# Design review: a nanobody against a Bacillales bacteriocin transporter

The surface covered by the starting nanobody was a patch of strands and loops, including two neighbouring tryptophans, on a bacteriocin transporter from Bacillales. The target sequence may represent only one domain of that protein.

Target: MKNKIFGAILYLSLALGLSTAAYASTEYAEGGTWSHGVGSKYVWSYYYHGHKGHGATAIGKYRSFSGYTRAGVKAKASATKNNWWVNRAYYNIY

Starting nanobody: QVQLVESGGGLVQAEGSLRLSCLVSGDLFSIAVLGWYRQAPGKQREFVARINSEDITDYADSVRGRFTISKDNSKKTLYLQMGSLQPEDTAVYYCRLYLLRDYWGQGTQVTVSS

In silico complex, binder last:
């Protein structure tokens, strides 16, 4: 069964009074926790599953794979943001 | 949530000028790629112009030299200045923002009469 959780947009105010925009979402997905987003420089995908082997993928200027990650360990992938096209974030379960 | 609203379309005579605006709600404006696309009746939607977060621009060959894309980060507004308009520029013009996914506006009609 697929759980839908709406994403969250985070604004961070820097100590210098500047706003830093980023899109970030954390949601429950397929029995695990998926956090993903894109800021000024990076696209990222983090996925944790307590019971199954899993992975995370981020696609920006290049594809970044966490590789197989055992249950109980957070899978992490990030890539430099593609500033000419859409960026992608994925997770998978084995 | 990102919403895009185009304005500034209308009827204009050939060789005339028109300026389109796209107001973007939400907070992704400064870090995204922003662009204009158009669709004439019976044709596929086609690329017109885009500007990235480093203010580097790219144009379709059919509009290069006649159209200018620009943006104002403080107003969260994307612009398309269209000059030397011809009847073949007649189309619905769409604003696009892309970062992790695509966002599209509802479109604004531009009609160039001969």
């Amino acid at each position: 069964m697929k759980n839908k959780i709406f994403g969250a947009i985070l604004y961070l105010s820097l100590a210098l009074g500047l706003s830093t925009a980023a899109y970030a979402s954390t949601e429950y997905a397929e029995g695990g926790t998926w956090s993903h987003g894109v800021g000024s420089k990076y696209v990222w995908s983090y996925y944790y599953h307590g019971h199954k082997g899993h992975g995370a993928t981020a696609i920006g200027k290049y594809r970044s794979f966490s590789g197989y990650t055992r249950a109980g360990v957070k899978a992490k992938a990030s890539a430099t943001k593609n500033n000419w096209w859409v960026n992608r974030a994925y997770y998978n379960i084995y | 949530q990102v919403q895009l609203v185009e304005s500034g379309g209308g009827l204009v005579q050939a060789e005339g000028s028109l300026r389109l605006s796209c107001l973007v709600s939400g907070d992704l404006f400064s870090i995204a790629v922003l662009g204009w696309y158009r669709q004439a009746p019976g044709k596929q939607r086609e690329f017109v112009a885009r500007i990235n977060s480093e203010d580097i621009t790219d144009y379709a060959d059919s509009v290069r030299g006649r159209f200018t894309i620009s943006k104002d980060n403080s107003k969260k507004t994307l612009y398309l200045q269209m000059g030397s308009l011809q009847p073949e520029d007649t189309a619905v013009y769409y604003c696009r923002l892309y970062l992790l996914r695509d966002y599209w506006g509802q479109g604004t009609q531009v009609t160039v009469s001969s």

All structures and binding outcomes here were computed, and none was measured. Residues are numbered sequentially along each chain, without an antibody numbering scheme. Every swap was made in the nanobody, on the best version so far, called the working design.

## Design 1: I31S, L99Q, R101Y

The binder's I31 lay against target A21, G39 and S40, and its backbone hydrogen-bonded to target K81. Binder L99 touched target V38 and bonded through its backbone to target N87, while binder R101 grazed target V86. Our model suggested that the swaps hindered recognition. No reliable pose emerged, perhaps because two greasy contacts had turned polar.

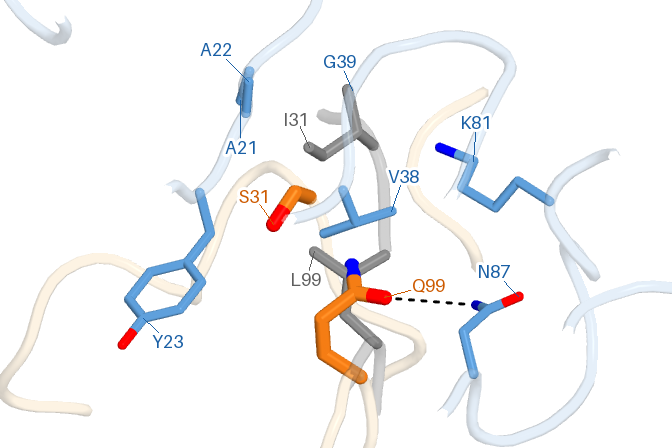
I31S and L99Q near target A21, V38, G39 and N87, with old side chains gray, new ones orange and target residues blue. Here and below, any dashes link polar atoms that lie close in one sampled model; the text follows the consensus of the predictions, so the two can differ.

## Design 2: S30K, S53N

Binder S30 brushed target A21, and binder S53 hydrogen-bonded to target N83. The pair was a predicted regression from the working design. The binder's placement became uncertain, and the longer asparagine may have fitted serine's hydrogen bond poorly.

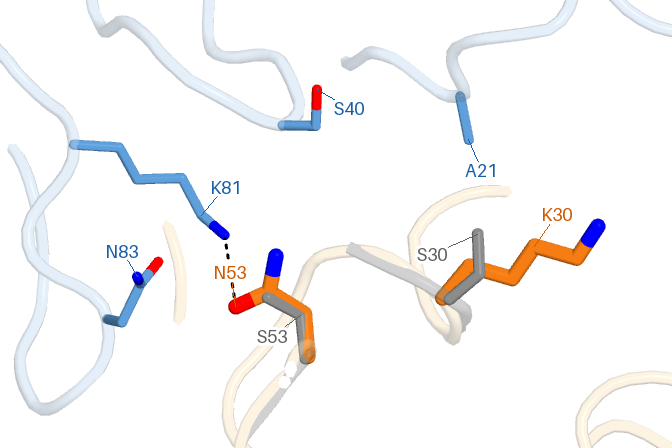
S53N and S30K near target A21, S40, K81 and N83.

## Design 3: R50F, S53D

Binder R50 rested on target W84 and hydrogen-bonded to its backbone, while binder S53 bonded to target N83. The swaps were predicted to weaken binding greatly, leaving no dependable pose. Phenylalanine cannot donate arginine's hydrogen bond, a plausible cause, though S53D may have contributed.

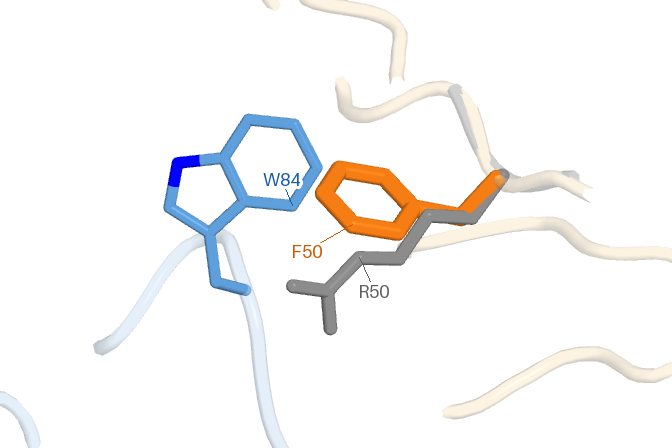
R50F beside target W84, with the variant overlaid on the earlier pose.

## Design 4: E54D, L100E

Binder E54 only skimmed target N83, whereas binder L100 nestled among target Y23, G37, V38, N87 and R88. In this variant, predicted recognition was poorer than in the working design. The complex was unresolved, and placing a charge in leucine's partly nonpolar site seemed the likelier cost.

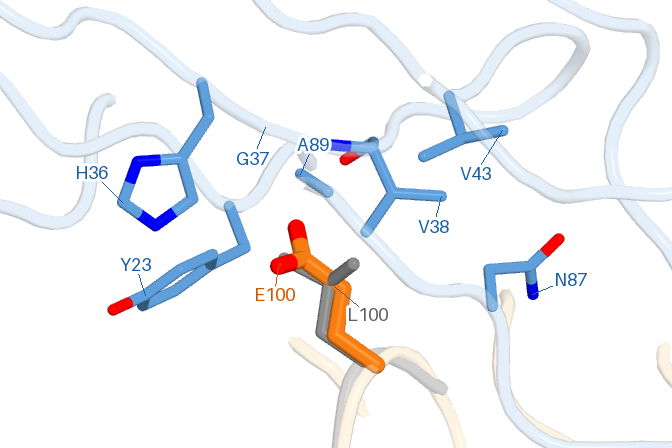
L100E near target Y23, G37, V38 and N87, overlaid on the earlier pose.

## Design 5: L28F, E54Y, R96M

Binder L28 touched target Y23, while binder E54 and R96 made glancing contact with target N83 and W85, respectively. The substitutions enhanced predicted affinity, and all three entered the working design.

F28 reached target A22 as well as Y23, Y54 settled against target N83, and M96 had no lasting partner. Binder I31 gained target A22, and binder L99 gained target Y23 while losing one backbone bond to target N87. Broader nonpolar packing may explain the gain, but no swap could be credited alone.

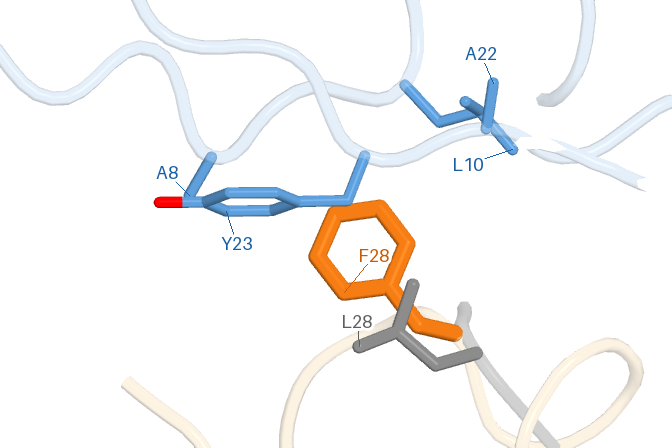
L28F near target A8, L10, A22 and Y23.

## Design 6: F28L, Y54R

Binder F28 covered target A22 and Y23, and binder Y54 leaned on target N83. Carrying these swaps, the binder was expected to attach far less firmly. L28 shifted to target I9, R54 found no steady partner, and binder S53 lost its hydrogen bond to target N83. The interface appeared to have loosened at both sites.

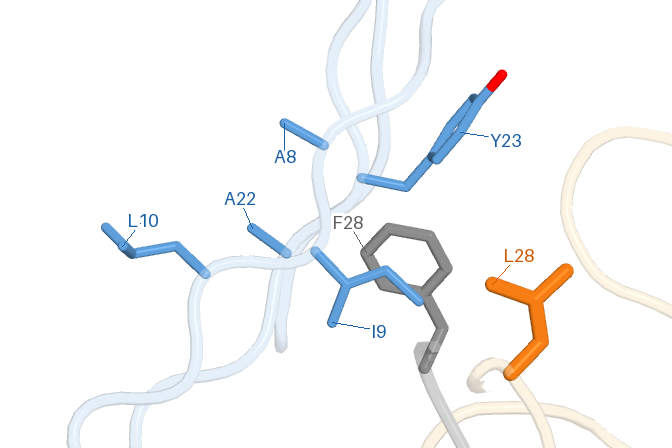
F28L near target I9, A22 and Y23.

## Design 7: R50Y, N52D, Y54T

Binder R50 held target W84, binder N52 touched target N83 and W84, and binder Y54 met target N83. Our model suggested that the swaps severely hindered recognition. No trustworthy pose remained, possibly because so much of CDR2's fit around these target residues changed at once.

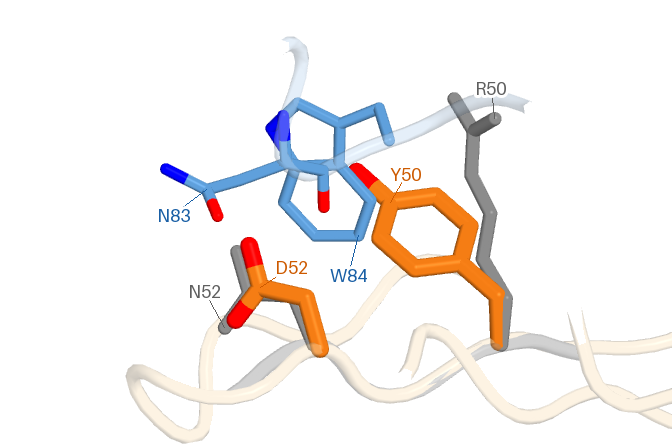
R50Y and N52D beside target N83 and W84, overlaid on the earlier pose.

## Design 8: F28P, L100R

Binder F28 and L100 both touched target Y23, with L100 also reaching target V38 and R88. The result was a large predicted regression, without a settled pose. Proline may have distorted CDR1, and arginine would have brought a like charge near target R88.

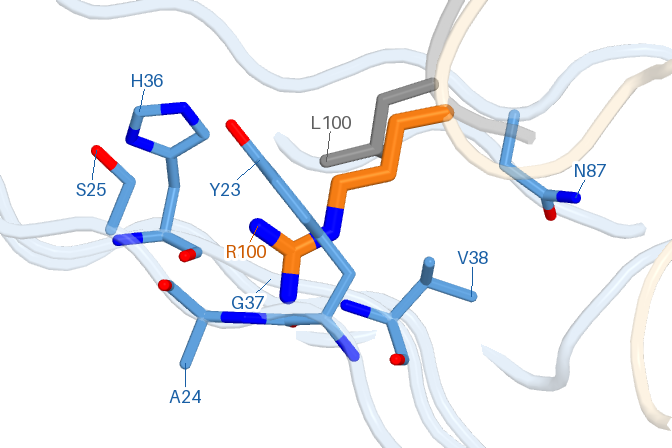
L100R near target Y23, G37, V38 and N87, overlaid on the earlier pose.

## Design 9: S30G, R50F

Binder S30 scarcely met target A21, while binder R50 packed against target W84 and bonded to its backbone. The swaps sharply weakened predicted binding, and the binder could not be placed reliably. R50F had now fared badly with two different companions, which pointed toward position 50.

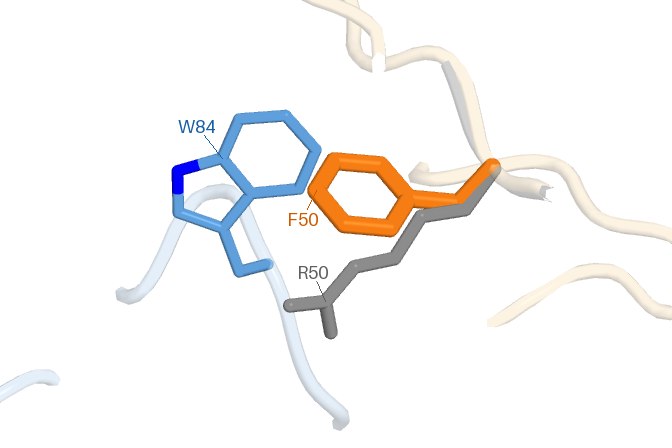
R50F next to target W84, overlaid on the earlier pose.

## Design 10: D58P, Y98T

Binder D58 flanked target W84, and binder Y98 lay against target W85 and V86. In this variant, computed recognition was far poorer than in the working design. No convincing complex formed. Threonine offers much less packing surface than tyrosine, and proline may have strained the backbone.

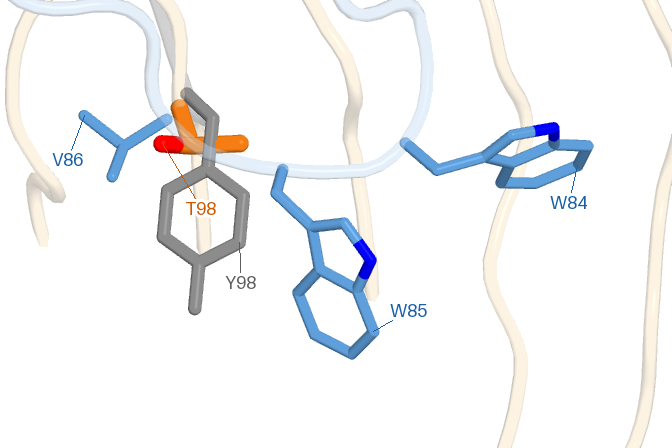
Y98T near target W84, W85 and V86.

## Design 11: R50K, Y54D

Binder R50 engaged both the surface and the backbone of target W84, and binder Y54 rested on target N83. The substitutions enhanced predicted affinity, and both were carried forward.

K50 kept arginine's packing and hydrogen bond, as suits another long chain with a positive, donating tip. D54 formed a hydrogen bond to target N83, whose amide is a natural partner for a carboxylate. That bond plausibly helped, although neither swap was tested alone. D54 had also appeared in design 4, strengthening the suspicion of L100E there.

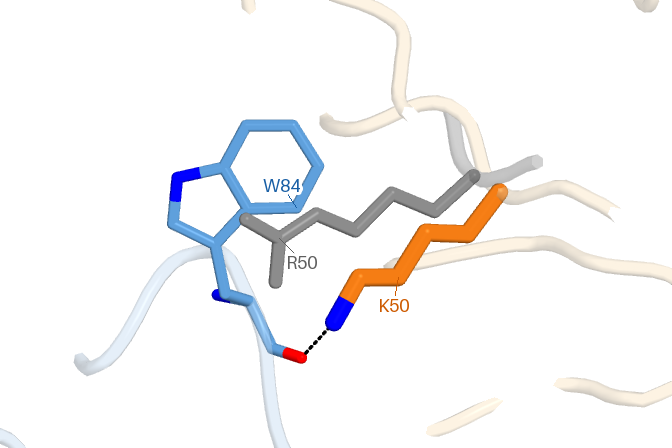
R50K beside target W84.

## Design 12: F28L, I31L, D54L

Binder F28 now touched target Y23, and binder D54 bonded to target N83. Binder I31 met target A21 and A22, with its backbone bonded to target K81. With these swaps, the binder was expected to attach less firmly.

L28 touched target Y11 and Y23, and L31 kept its predecessor's contacts while adding target G39. L54, however, barely reached target N83, and binder S53 lost its bond there too. The added packing apparently did not repay the lost hydrogen bonds.

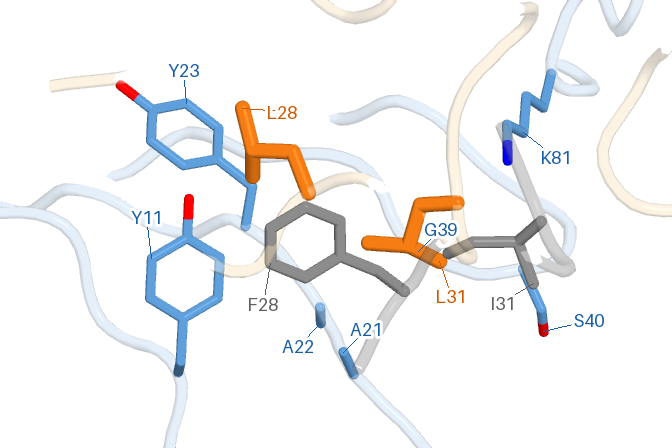
I31L and F28L near target Y11, A21, A22, Y23 and G39.

## Design 13: F28W, I31W, K50M

Binder F28 and I31 lined the target's A21 to Y23 stretch, and binder K50 held target W84. Our model suggested that the swaps strongly hindered recognition, with no clear pose. The tryptophans may have crowded CDR1, while methionine roughly matches lysine's length but lacks its charged donor.

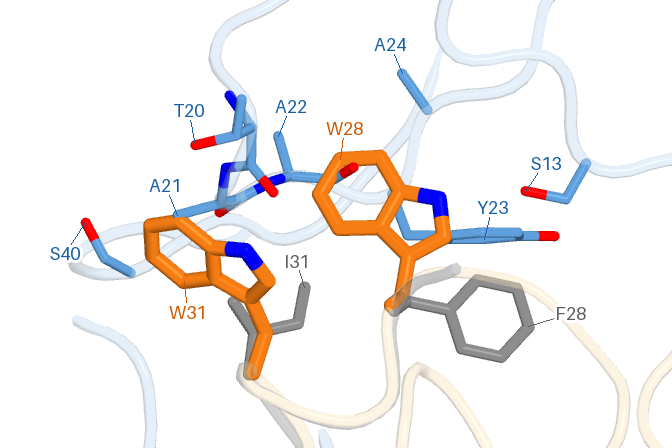
I31W and F28W near target A21, A22 and Y23, overlaid on the earlier pose.

## Design 14: F28Y, Y98E

Binder F28 contacted target Y23, and binder Y98 covered target W85 and V86. This pair was a steep predicted regression and gave no credible pose. Setting a carboxylate against tryptophan and valine seemed more damaging than adding a hydroxyl at position 28, though the effects were not separated.

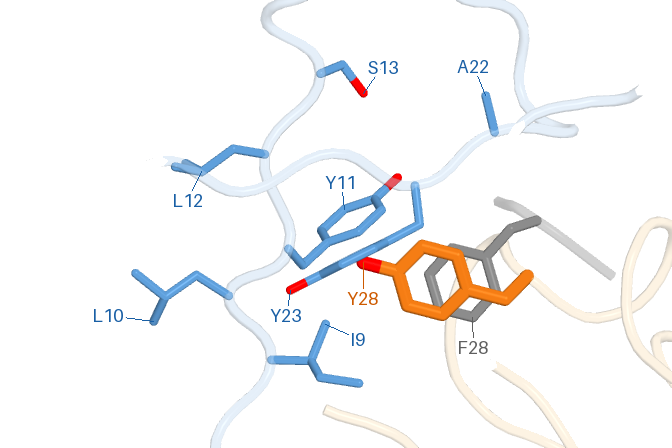
F28Y near target Y11, A22 and Y23.

## Design 15: K50F, T57L, Y98F

Binder K50 bonded to target W84, binder T57 grazed it, and binder Y98 met target W85 and V86. The swaps were predicted to weaken binding substantially, and the pose was indeterminate. Losing the donor at position 50 could have sufficed, so this said little about whether Y98 needed its hydroxyl.

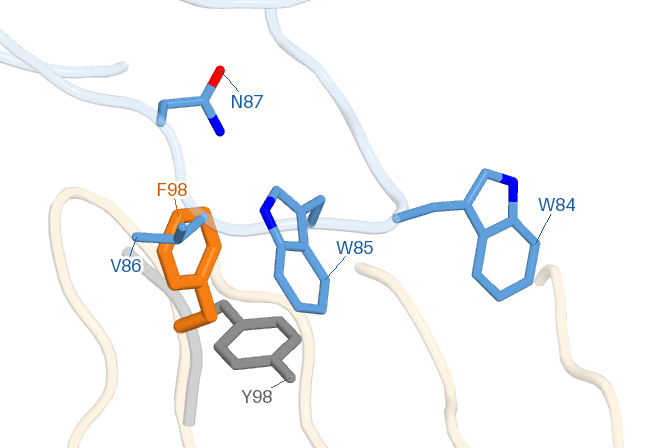
Y98F near target W84, W85, V86 and N87, overlaid on the earlier pose.

## Design 16: F28V, I56L

Binder F28 sat against target Y23, and binder I56 against target W84. In this variant, predicted recognition was improved, and it became the working design.

V28 and L56 kept those same partners, so the contacts did not explain the gain. Position 28 evidently did not need a ring, but size alone was no guide, since leucine had featured in poorer designs.

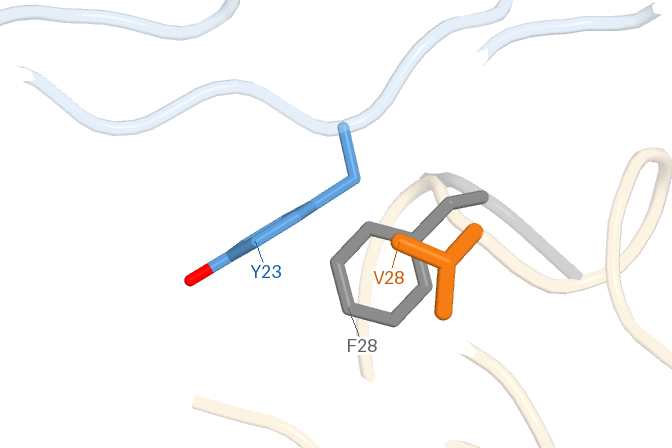
F28V beside target Y23, with the old binder overlaid on the new pose.

## Design 17: T57Y, L99T, L100D

Binder T57 lay at the fringe of target W84. Binder L99 and L100 shared target Y23 and V38, and L99 paired backbones with target N87. The substitutions greatly reduced predicted affinity, leaving the placement in doubt. Shorter, polar side chains probably stripped CDR3 of its hydrophobic grip.

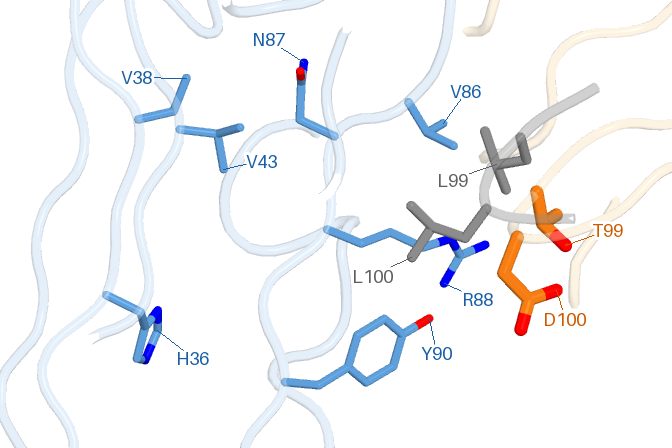
L100D and L99T near target V38, V86, N87 and R88.

## Design 18: L99F, L100H

The binder's two leucines packed against target Y23 and V38, beside target N87. Carrying rings in their place, the binder was expected to attach much less firmly. No reliable pose was found, suggesting that shape mattered here as well as hydrophobicity, although histidine's polarity could also have been responsible.

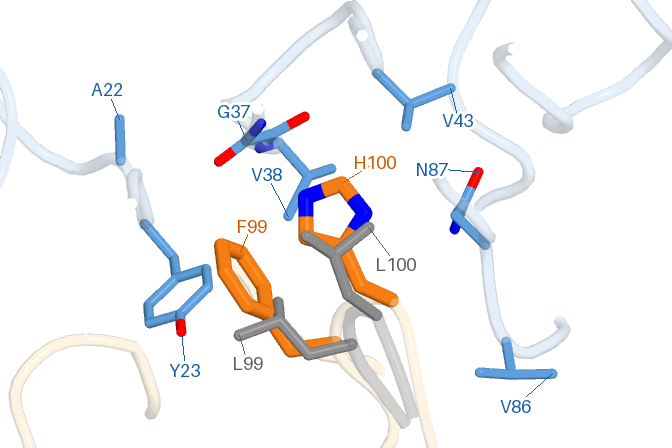
L100H and L99F near target Y23, G37, V38 and N87, overlaid on the earlier pose.

## Design 19: K50L, Y98V

Binder K50 hydrogen-bonded to the backbone of target W84, and binder Y98 rested on target W85 and V86. Our model suggested that the swaps badly hindered recognition, again without a dependable pose. Both new residues were hydrophobic, but leucine offered no side-chain donor and valine probably covered too little surface.

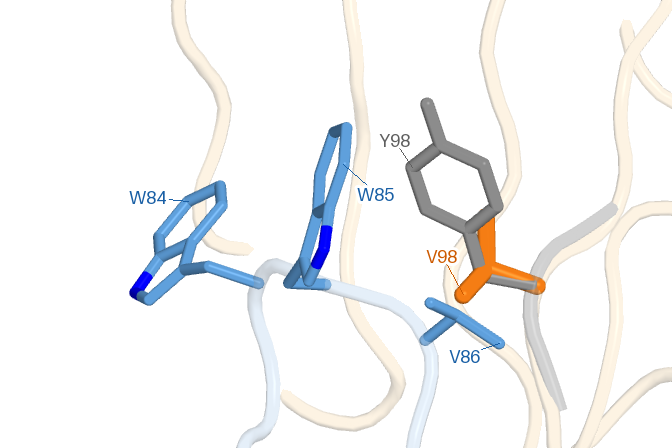
Y98V near target W84, W85 and V86, overlaid on the earlier pose.

## The best design and what the target wants

Design 16 was the best overall, with a confidently modelled interface and predicted binding far better than at the start. Its net changes were L28V, R50K, E54D, I56L and R96M.

Final nanobody: QVQLVESGGGLVQAEGSLRLSCLVSGDVFSIAVLGWYRQAPGKQREFVAKINSDDLTDYADSVRGRFTISKDNSKKTLYLQMGSLQPEDTAVYYCMLYLLRDYWGQGTQVTVSS

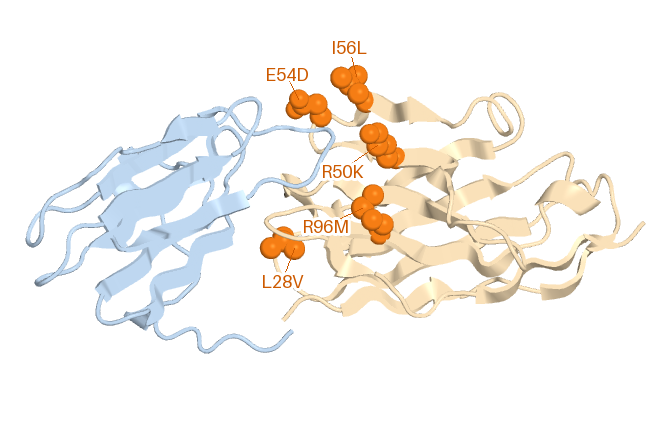
The whole final complex, with the target pale blue, the binder pale orange and side chains that differ from the start as orange spheres.

Around target W84, the predictions favored lysine or arginine at binder position 50, long enough to pack and able to donate a backbone-directed hydrogen bond. Binder V33, N52, L56 and D58 completed that enclosure. Target N83 was best served by small polar partners, with binder N52, S53 and D54 all hydrogen-bonding to it.

Elsewhere the predictions favored nonpolar packing. Binder Y98 supplied a broad ring against target W85 and V86. Binder L99 and L100 fitted target Y23 and V38, with the L99 backbone paired to target N87. Aliphatic V28 and I31 covered the target's A21 to Y23 stretch.

Because swaps always came in groups, the warnings remain inferences. The predictions argued against aromatic or purely hydrophobic residues at binder position 50, small or charged ones at 98, and polar, charged or ring-bearing replacements at 99 and 100. They also disfavored tryptophans in CDR1 and any change that cost the hydrogen bonds to target N83.